# Substitutions in a nanobody against a ubiquitin-like protein

The target is a ubiquitin-like domain-containing protein from Emiliania huxleyi.

Target sequence: MADEAKPEVNKINVRVKNQGGEEIHFALKSTTKLSKMMQAYADRQGQPVDSFRFVFDGERLNPDHTVDDAGLEDQDSIDAFQEQVGGHADKERAAPSFGK

Starting nanobody, numbered sequentially: QVQLVESGGGLVQAGGSLRLSCAASGSTFGIAAMGWYRQAPGKQRELVAVIDDDGDTNYADSVEGRSTISSDNAKNTVYLQLSSLKPEDTAVYYCNAAKPYGNYPDVYIVYWGQGTQVTVSS

Predicted starting complex, target first:
Amino acid sequence: MADEAKPEVNKINVRVKNQGGEEIHFALKSTTKLSKMMQAYADRQGQPVDSFRFVFDGERLNPDHTVDDAGLEDQDSIDAFQEQVGGHADKERAAPSFGK
Amino acid sequence: QVQLVESGGGLVQAGGSLRLSCAASGSTFGIAAMGWYRQAPGKQRELVAVIDDDGDTNYADSVEGRSTISSDNAKNTVYLQLSSLKPEDTAVYYCNAAKPYGNYPDVYIVYWGQGTQVTVSS
Repeated sequence: MADEAKPEVNKINVRVKNQGGEEIHFALKSTTKLSKMMQAYADRQGQPVDSFRFVFDGERLNPDHTVDDAGLEDQDSIDAFQEQVGGHADKERAAPSFGK
Repeated sequence: QVQLVESGGGLVQAGGSLRLSCAASGSTFGIAAMGWYRQAPGKQRELVAVIDDDGDTNYADSVEGRSTISSDNAKNTVYLQLSSLKPEDTAVYYCNAAKPYGNYPDVYIVYWGQGTQVTVSS
């Protein structure tokens, strides 16, 4: 019942912003795997997690890294880009369209 | 789906006191913690105080001994009593609330209020 790892006491606040400027704010421990946050974000958007690319400081975040591995600090912002509708990697559909 | 409304800000003389309030409404069941942050012009938003649903608190060093956070869980409201105010305490004060999200351990969704201005004149 008592949870000694309180969300706001022992966690950092990060924001995940989509292309439309909407933000979801999370509180995460430094040891939380990013896949947990990514899955929560995708579930709240009603979309599969693999339909999103998460970018911090110009680099794609690795879902197997922790908050600390990624160098995230309190109040940092993560950009979420939705891959194109259709579930493909964004370049693969274009390649067939170019007459390969 | 949680709305937070801060109140109680304003202009106050150095050495004075203010009580800030933050009322949560909407889908408030399961809020695990509420807290206060502040942001002065040109600075990053910083923690002031946080209280969890067990009543455990944490305070930033800059306000320790001059602030008290408390909650009225029946009203989903958290309060921040600031005393011995200094011009350096001038900032927009933001309330937040954290809720667990689904079955994702250690992931909390955080909601923020729009802030209330506190201005401390010398």

All structures and binding effects described here are predicted by computer rather than measured.

## Trial 1

Problem: What does V110Y, in the binder's CDR3, do to predicted affinity?

Solution: It is much lower than for the starting design, which remains the reference. Binder V110 makes a backbone hydrogen bond with target H25 and lies against the strand H25, F26 and A27. With tyrosine, no reliable complex emerges, suggesting too little room for a ring.

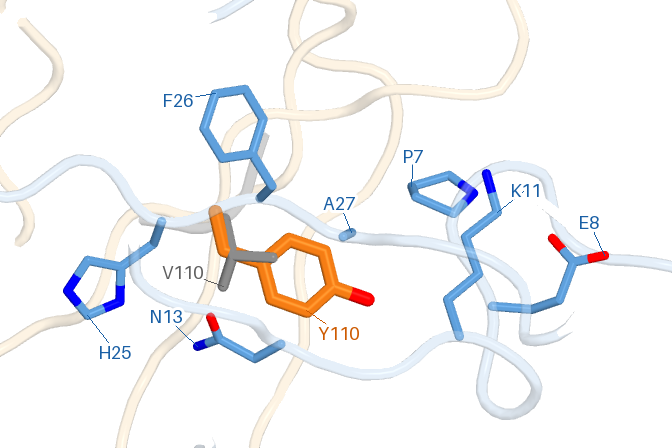
V110Y near target H25, F26 and A27, with the old side chain gray, the new one orange and target residues blue. Here and below, any dashes link polar atoms that lie close in one sampled model; a bond that most other predictions lack is treated as absent in the text.

## Trial 2

Problem: How does I109R + Y111L, in CDR3, fare?

Solution: Predicted affinity is lower. Binder I109 rests on target F26, whereas arginine lies against target R44, where like charges probably repel. Binder position 111 also loses a marginal contact with R44, so either substitution could contribute.

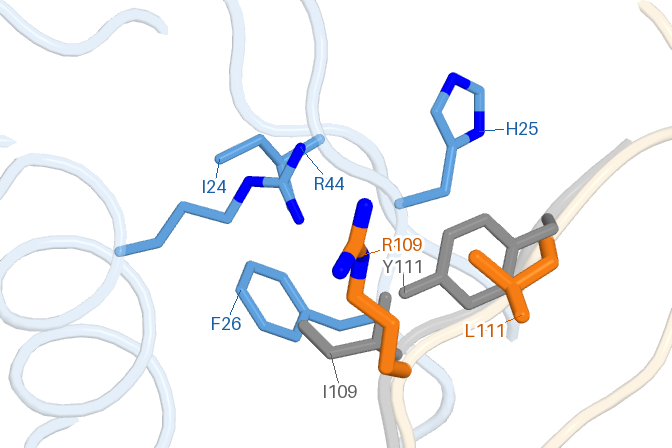
I109R + Y111L beside target F26 and R44.

## Trial 3

Problem: What happens with the polar substitution V110Q?

Solution: Predicted affinity is far lower, and the binder has no dependable placement. Glutamine and tyrosine are both longer and more polar than valine, so the target strand appears to favor a compact, nonpolar neighbor.

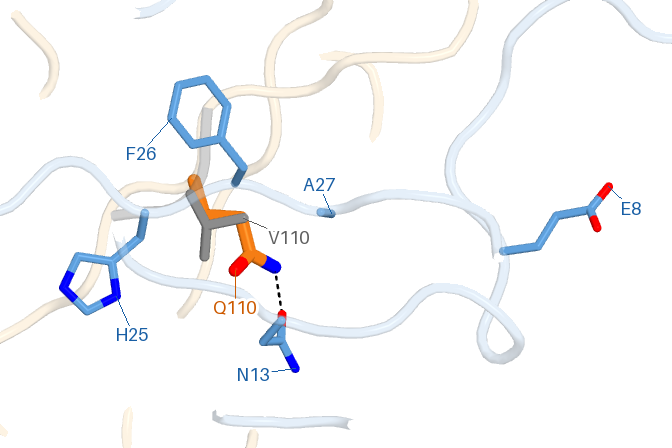
V110Q with target H25, F26 and A27.

## Trial 4

Problem: Y104R + P105R puts two positive charges into CDR3. What follows?

Solution: Predicted affinity is higher, and this becomes the reference. Binder position 104 gives up its contacts with target helix residues Q39, A40 and D43, while binder R105 only grazes target K11 and K29. Binder Y101 leaves target R44 and hydrogen-bonds to D43, and binder D106 gains a backbone hydrogen bond to target T32. The benefit may come from this rearrangement, though neither substitution is tested alone.

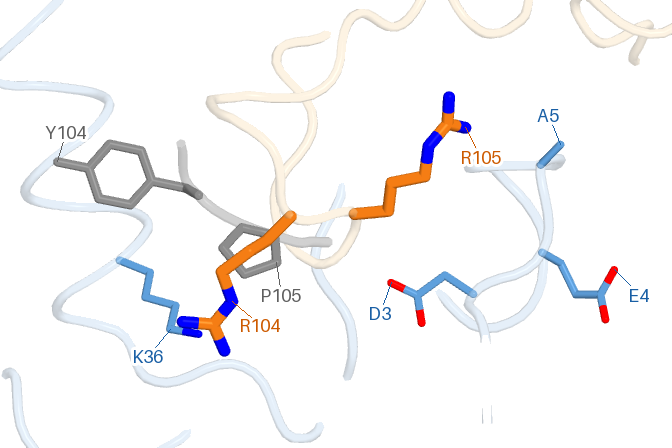
Y104R + P105R near target D3, E4, A5 and K36, with the old binder laid onto the new pose.

## Trial 5

Problem: How does D56E + Y108R, spanning CDR2 and CDR3, compare with the reference?

Solution: Its predicted affinity is much lower, with no convincing bound arrangement. In the reference, binder D56 merely brushes target K6, but binder Y108 lies against target K11 and pairs its backbone with A27. Placing arginine beside that lysine is the likelier cause.

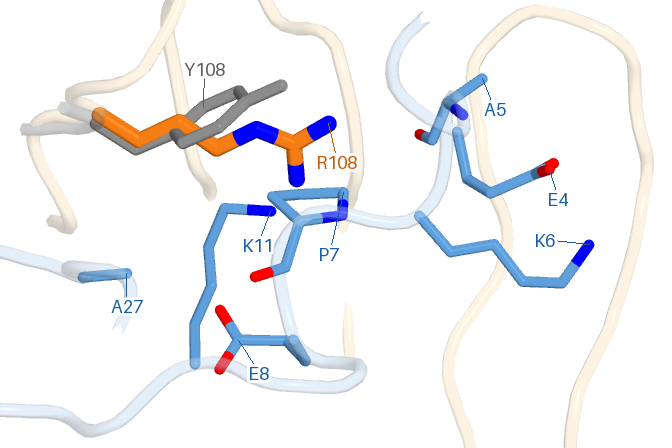
Y108R laid onto the reference pose, near target P7, K11 and A27.

## Trial 6

Problem: What is the effect of A33P in CDR1?

Solution: Predicted affinity is lower. Neither residue holds a steady contact with the target, so the contacts do not explain the result.

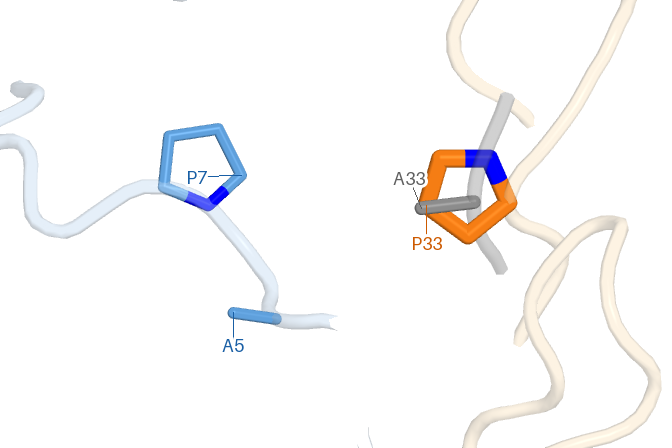
A33P near target A5 and P7.

## Trial 7

Problem: What comes of T57K + D106E + Y108R, in CDR2 and CDR3?

Solution: Predicted affinity is far lower, and the complex cannot be modelled reliably. Binder T57 has no lasting target contact, but binder D106 bonds to target T32 and forms a salt bridge with K36. Y108R, shared with trial 5, is again suspect, although the longer glutamate at 106 may also fit poorly.

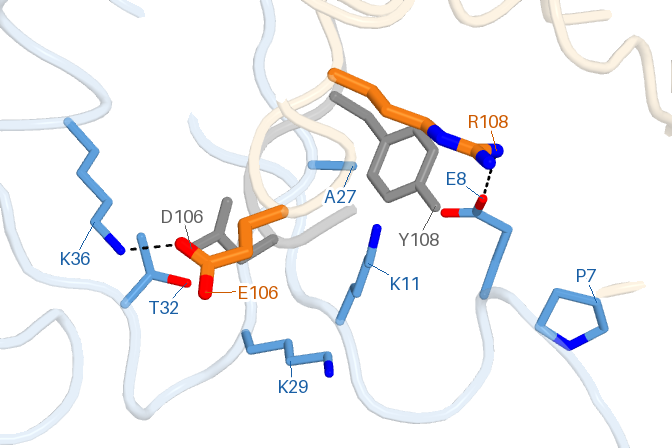
D106E + Y108R with target K11, A27, T32 and K36.

## Trial 8

Problem: Where does D54G + Y101L, in CDR2 and CDR3, leave predicted affinity?

Solution: It is lower. Binder Y101 lies on target A40 and hydrogen-bonds to D43. Leucine has no hydroxyl and contacts target F26 instead, while binder I109 moves from F26 to target I24. Binder position 54 has no steady contact either way, which points tentatively to the lost helix contacts.

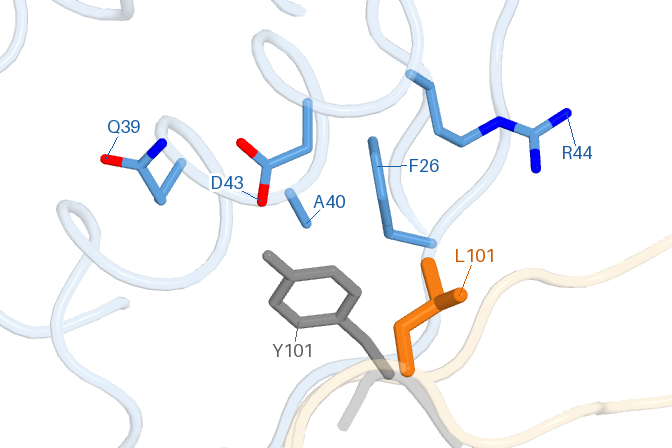
Y101L among target F26, A40 and D43.

## Trial 9

Problem: I109V shortens a CDR3 side chain by one carbon. What results?

Solution: Predicted affinity is essentially unchanged, and the reference keeps I109. Valine retains the contact with target F26 but not with R44, suggesting that the latter adds little.

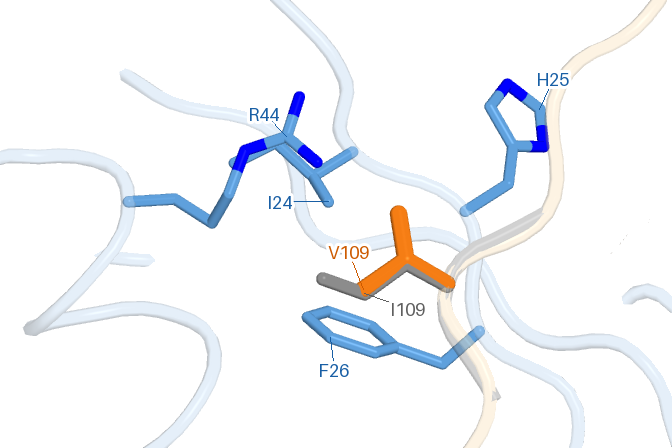
I109V beside target F26 and R44.

## Trial 10

Problem: How does the aromatic pair D106W + I109Y fare in CDR3?

Solution: Predicted affinity is much lower, and no trustworthy placement is found. Tryptophan cannot keep the salt bridge to target K36, and tyrosine may crowd target F26. Either could be responsible.

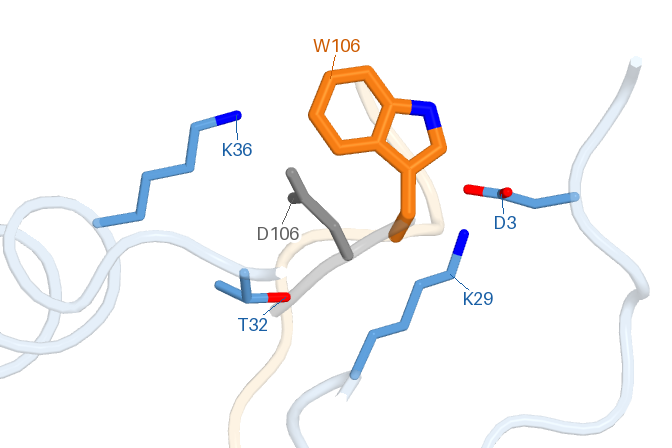
D106W laid onto the reference pose, near target K29, T32 and K36.

## Trial 11

Problem: D56E + R104Y lengthens a CDR2 acid and restores a CDR3 tyrosine. What is the outcome?

Solution: Higher predicted affinity makes this the reference. Binder Y104 leans on target K36, where R104 had no steady partner, while binder position 56 loses its faint contact with target K6. The tyrosine plausibly supplies the gain, though it is not isolated. Tolerance of D56E here also strengthens the case against Y108R in trial 5.

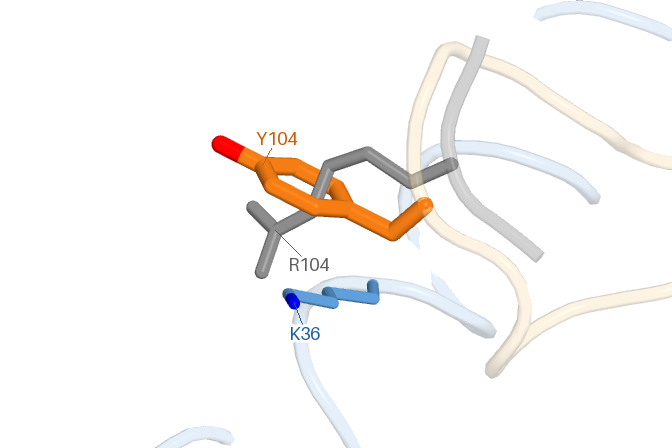
R104Y next to target K36.

## Trial 12

Problem: What does D106F do on its own?

Solution: It gives far lower predicted affinity and no credible complex. Binder D106 sits against target K29 and T32, hydrogen-bonds to T32 and pairs with the charge of K36. Since glutamate and tryptophan also appear in poorly faring variants, both short length and negative charge may matter.

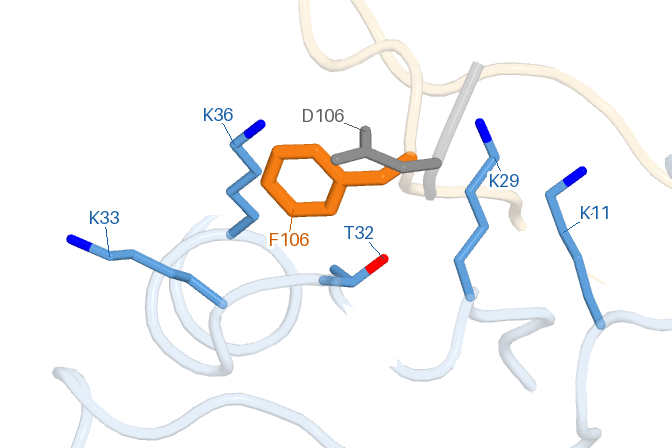
D106F laid onto the reference pose, near target K29, T32 and K36.

## Trial 13

Problem: How does Y101Q, in CDR3, affect the design?

Solution: Predicted affinity is much lower. Glutamine touches target A40 and hydrogen-bonds to its backbone, but loses the tyrosine's packing and hydrogen bond with target D43. New contacts elsewhere, to target I24, M37 and Q39, do not compensate. As with leucine, failing to engage D43 seems costly.

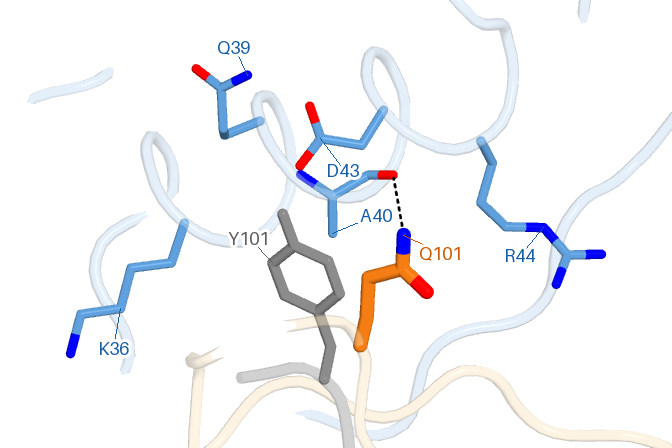
Y101Q beside target A40 and D43.

## Trial 14

Problem: Y108W enlarges a CDR3 ring. What follows?

Solution: Predicted affinity is higher, and the reference adopts W108. Tryptophan keeps the contact with target K11 and the backbone bond with A27, and also reaches K6 and P7. Binder A33 now meets P7, while binder V50 and N58 engage target E8. The broader ring probably helps seat the target's N-terminal loop.

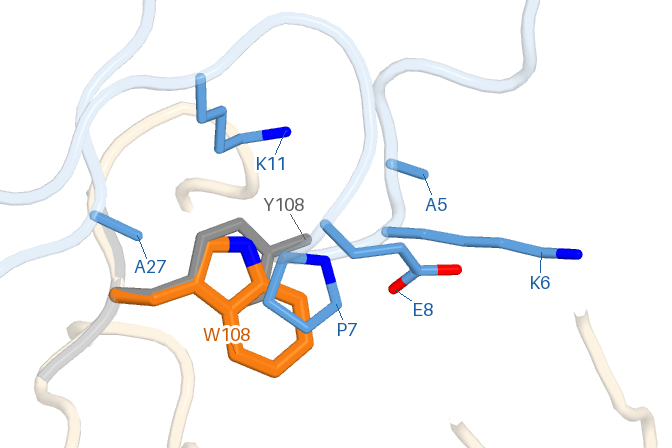
Y108W with target K6, P7, K11 and A27.

## Trial 15

Problem: R105P + W108Y restores two starting CDR3 residues. How does it compare?

Solution: Predicted affinity is far lower, and the binder shifts on the target. Proline loses the arginine's contact with target A5 and its backbone hydrogen bond to K11, while tyrosine no longer reaches target K6 and P7. Both substitutions plausibly loosen the hold on the N-terminal loop.

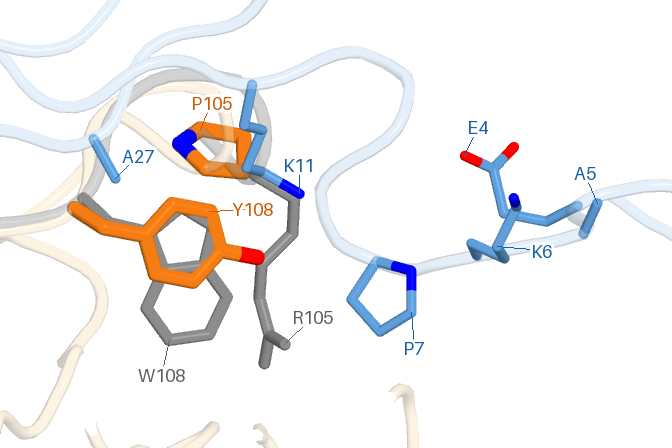
R105P + W108Y near target A5, K6, P7 and K11.

## Trial 16

Problem: What results from V50A + W108F + Y111W, in CDR2 and CDR3?

Solution: Predicted affinity is higher, and all three enter the reference. Binder A50 still touches target E8, and binder F108 keeps the tryptophan's contacts while adding target A5. Binder position 111 loses its hydrogen bond to target R44, and binder D106 its backbone pairing with target K29. Framework residues R45 and W112 gain contacts with target Q75 and N13, respectively. No single substitution can take the credit.

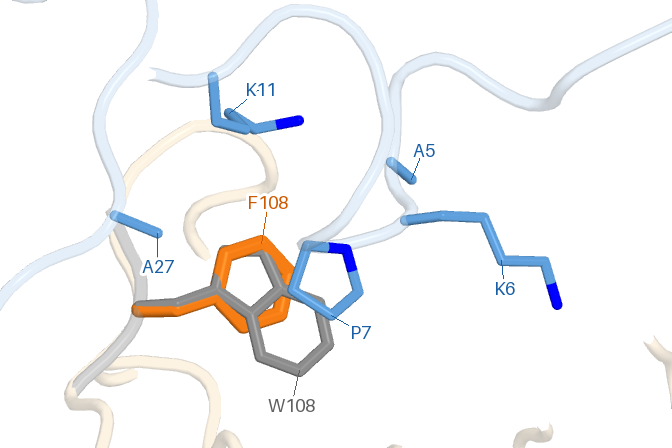
W108F with target A5, K6, P7 and K11.

## What the target wants from a binder

The best design comes from trial 16. It carries V50A + D56E + P105R + Y108F + Y111W, and its predicted affinity is much higher than at the start.

Final sequence: QVQLVESGGGLVQAGGSLRLSCAASGSTFGIAAMGWYRQAPGKQRELVAAIDDDGETNYADSVEGRSTISSDNAKNTVYLQLSSLKPEDTAVYYCNAAKPYGNYRDVFIVWWGQGTQVTVSS

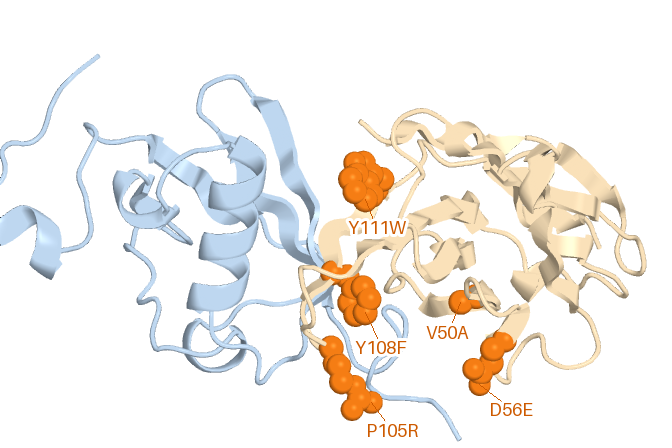
The final complex, with the target pale blue, the binder pale orange and side chains that differ from the start as orange spheres.

The predictions favor an interface carried by CDR3, whose backbone at 108 and 110 pairs with target A27 and H25. Along this stretch they favor an aromatic ring at 108 against target P7 and K11, isoleucine or valine at 109 against target F26, and compact valine at 110. Facing the target helix, they favor tyrosine at 101 for D43 and aspartate at 106 for K36 and nearby T32.

Binder Y104 and R105 appear to add support, though neither is tested alone. In the final model, charges also complement the target's N-terminal loop: binder R105 pairs with target D3, and binder D52 and E56 with target K6.

The predictions argue against longer, more polar residues at binder position 110, aromatics at 106, glutamine at 101 and proline at 33. Arginine at 108 or 109, beside the target's own positive charges, and leucine at 101 also look unfavorable, although that evidence comes only from combined substitutions.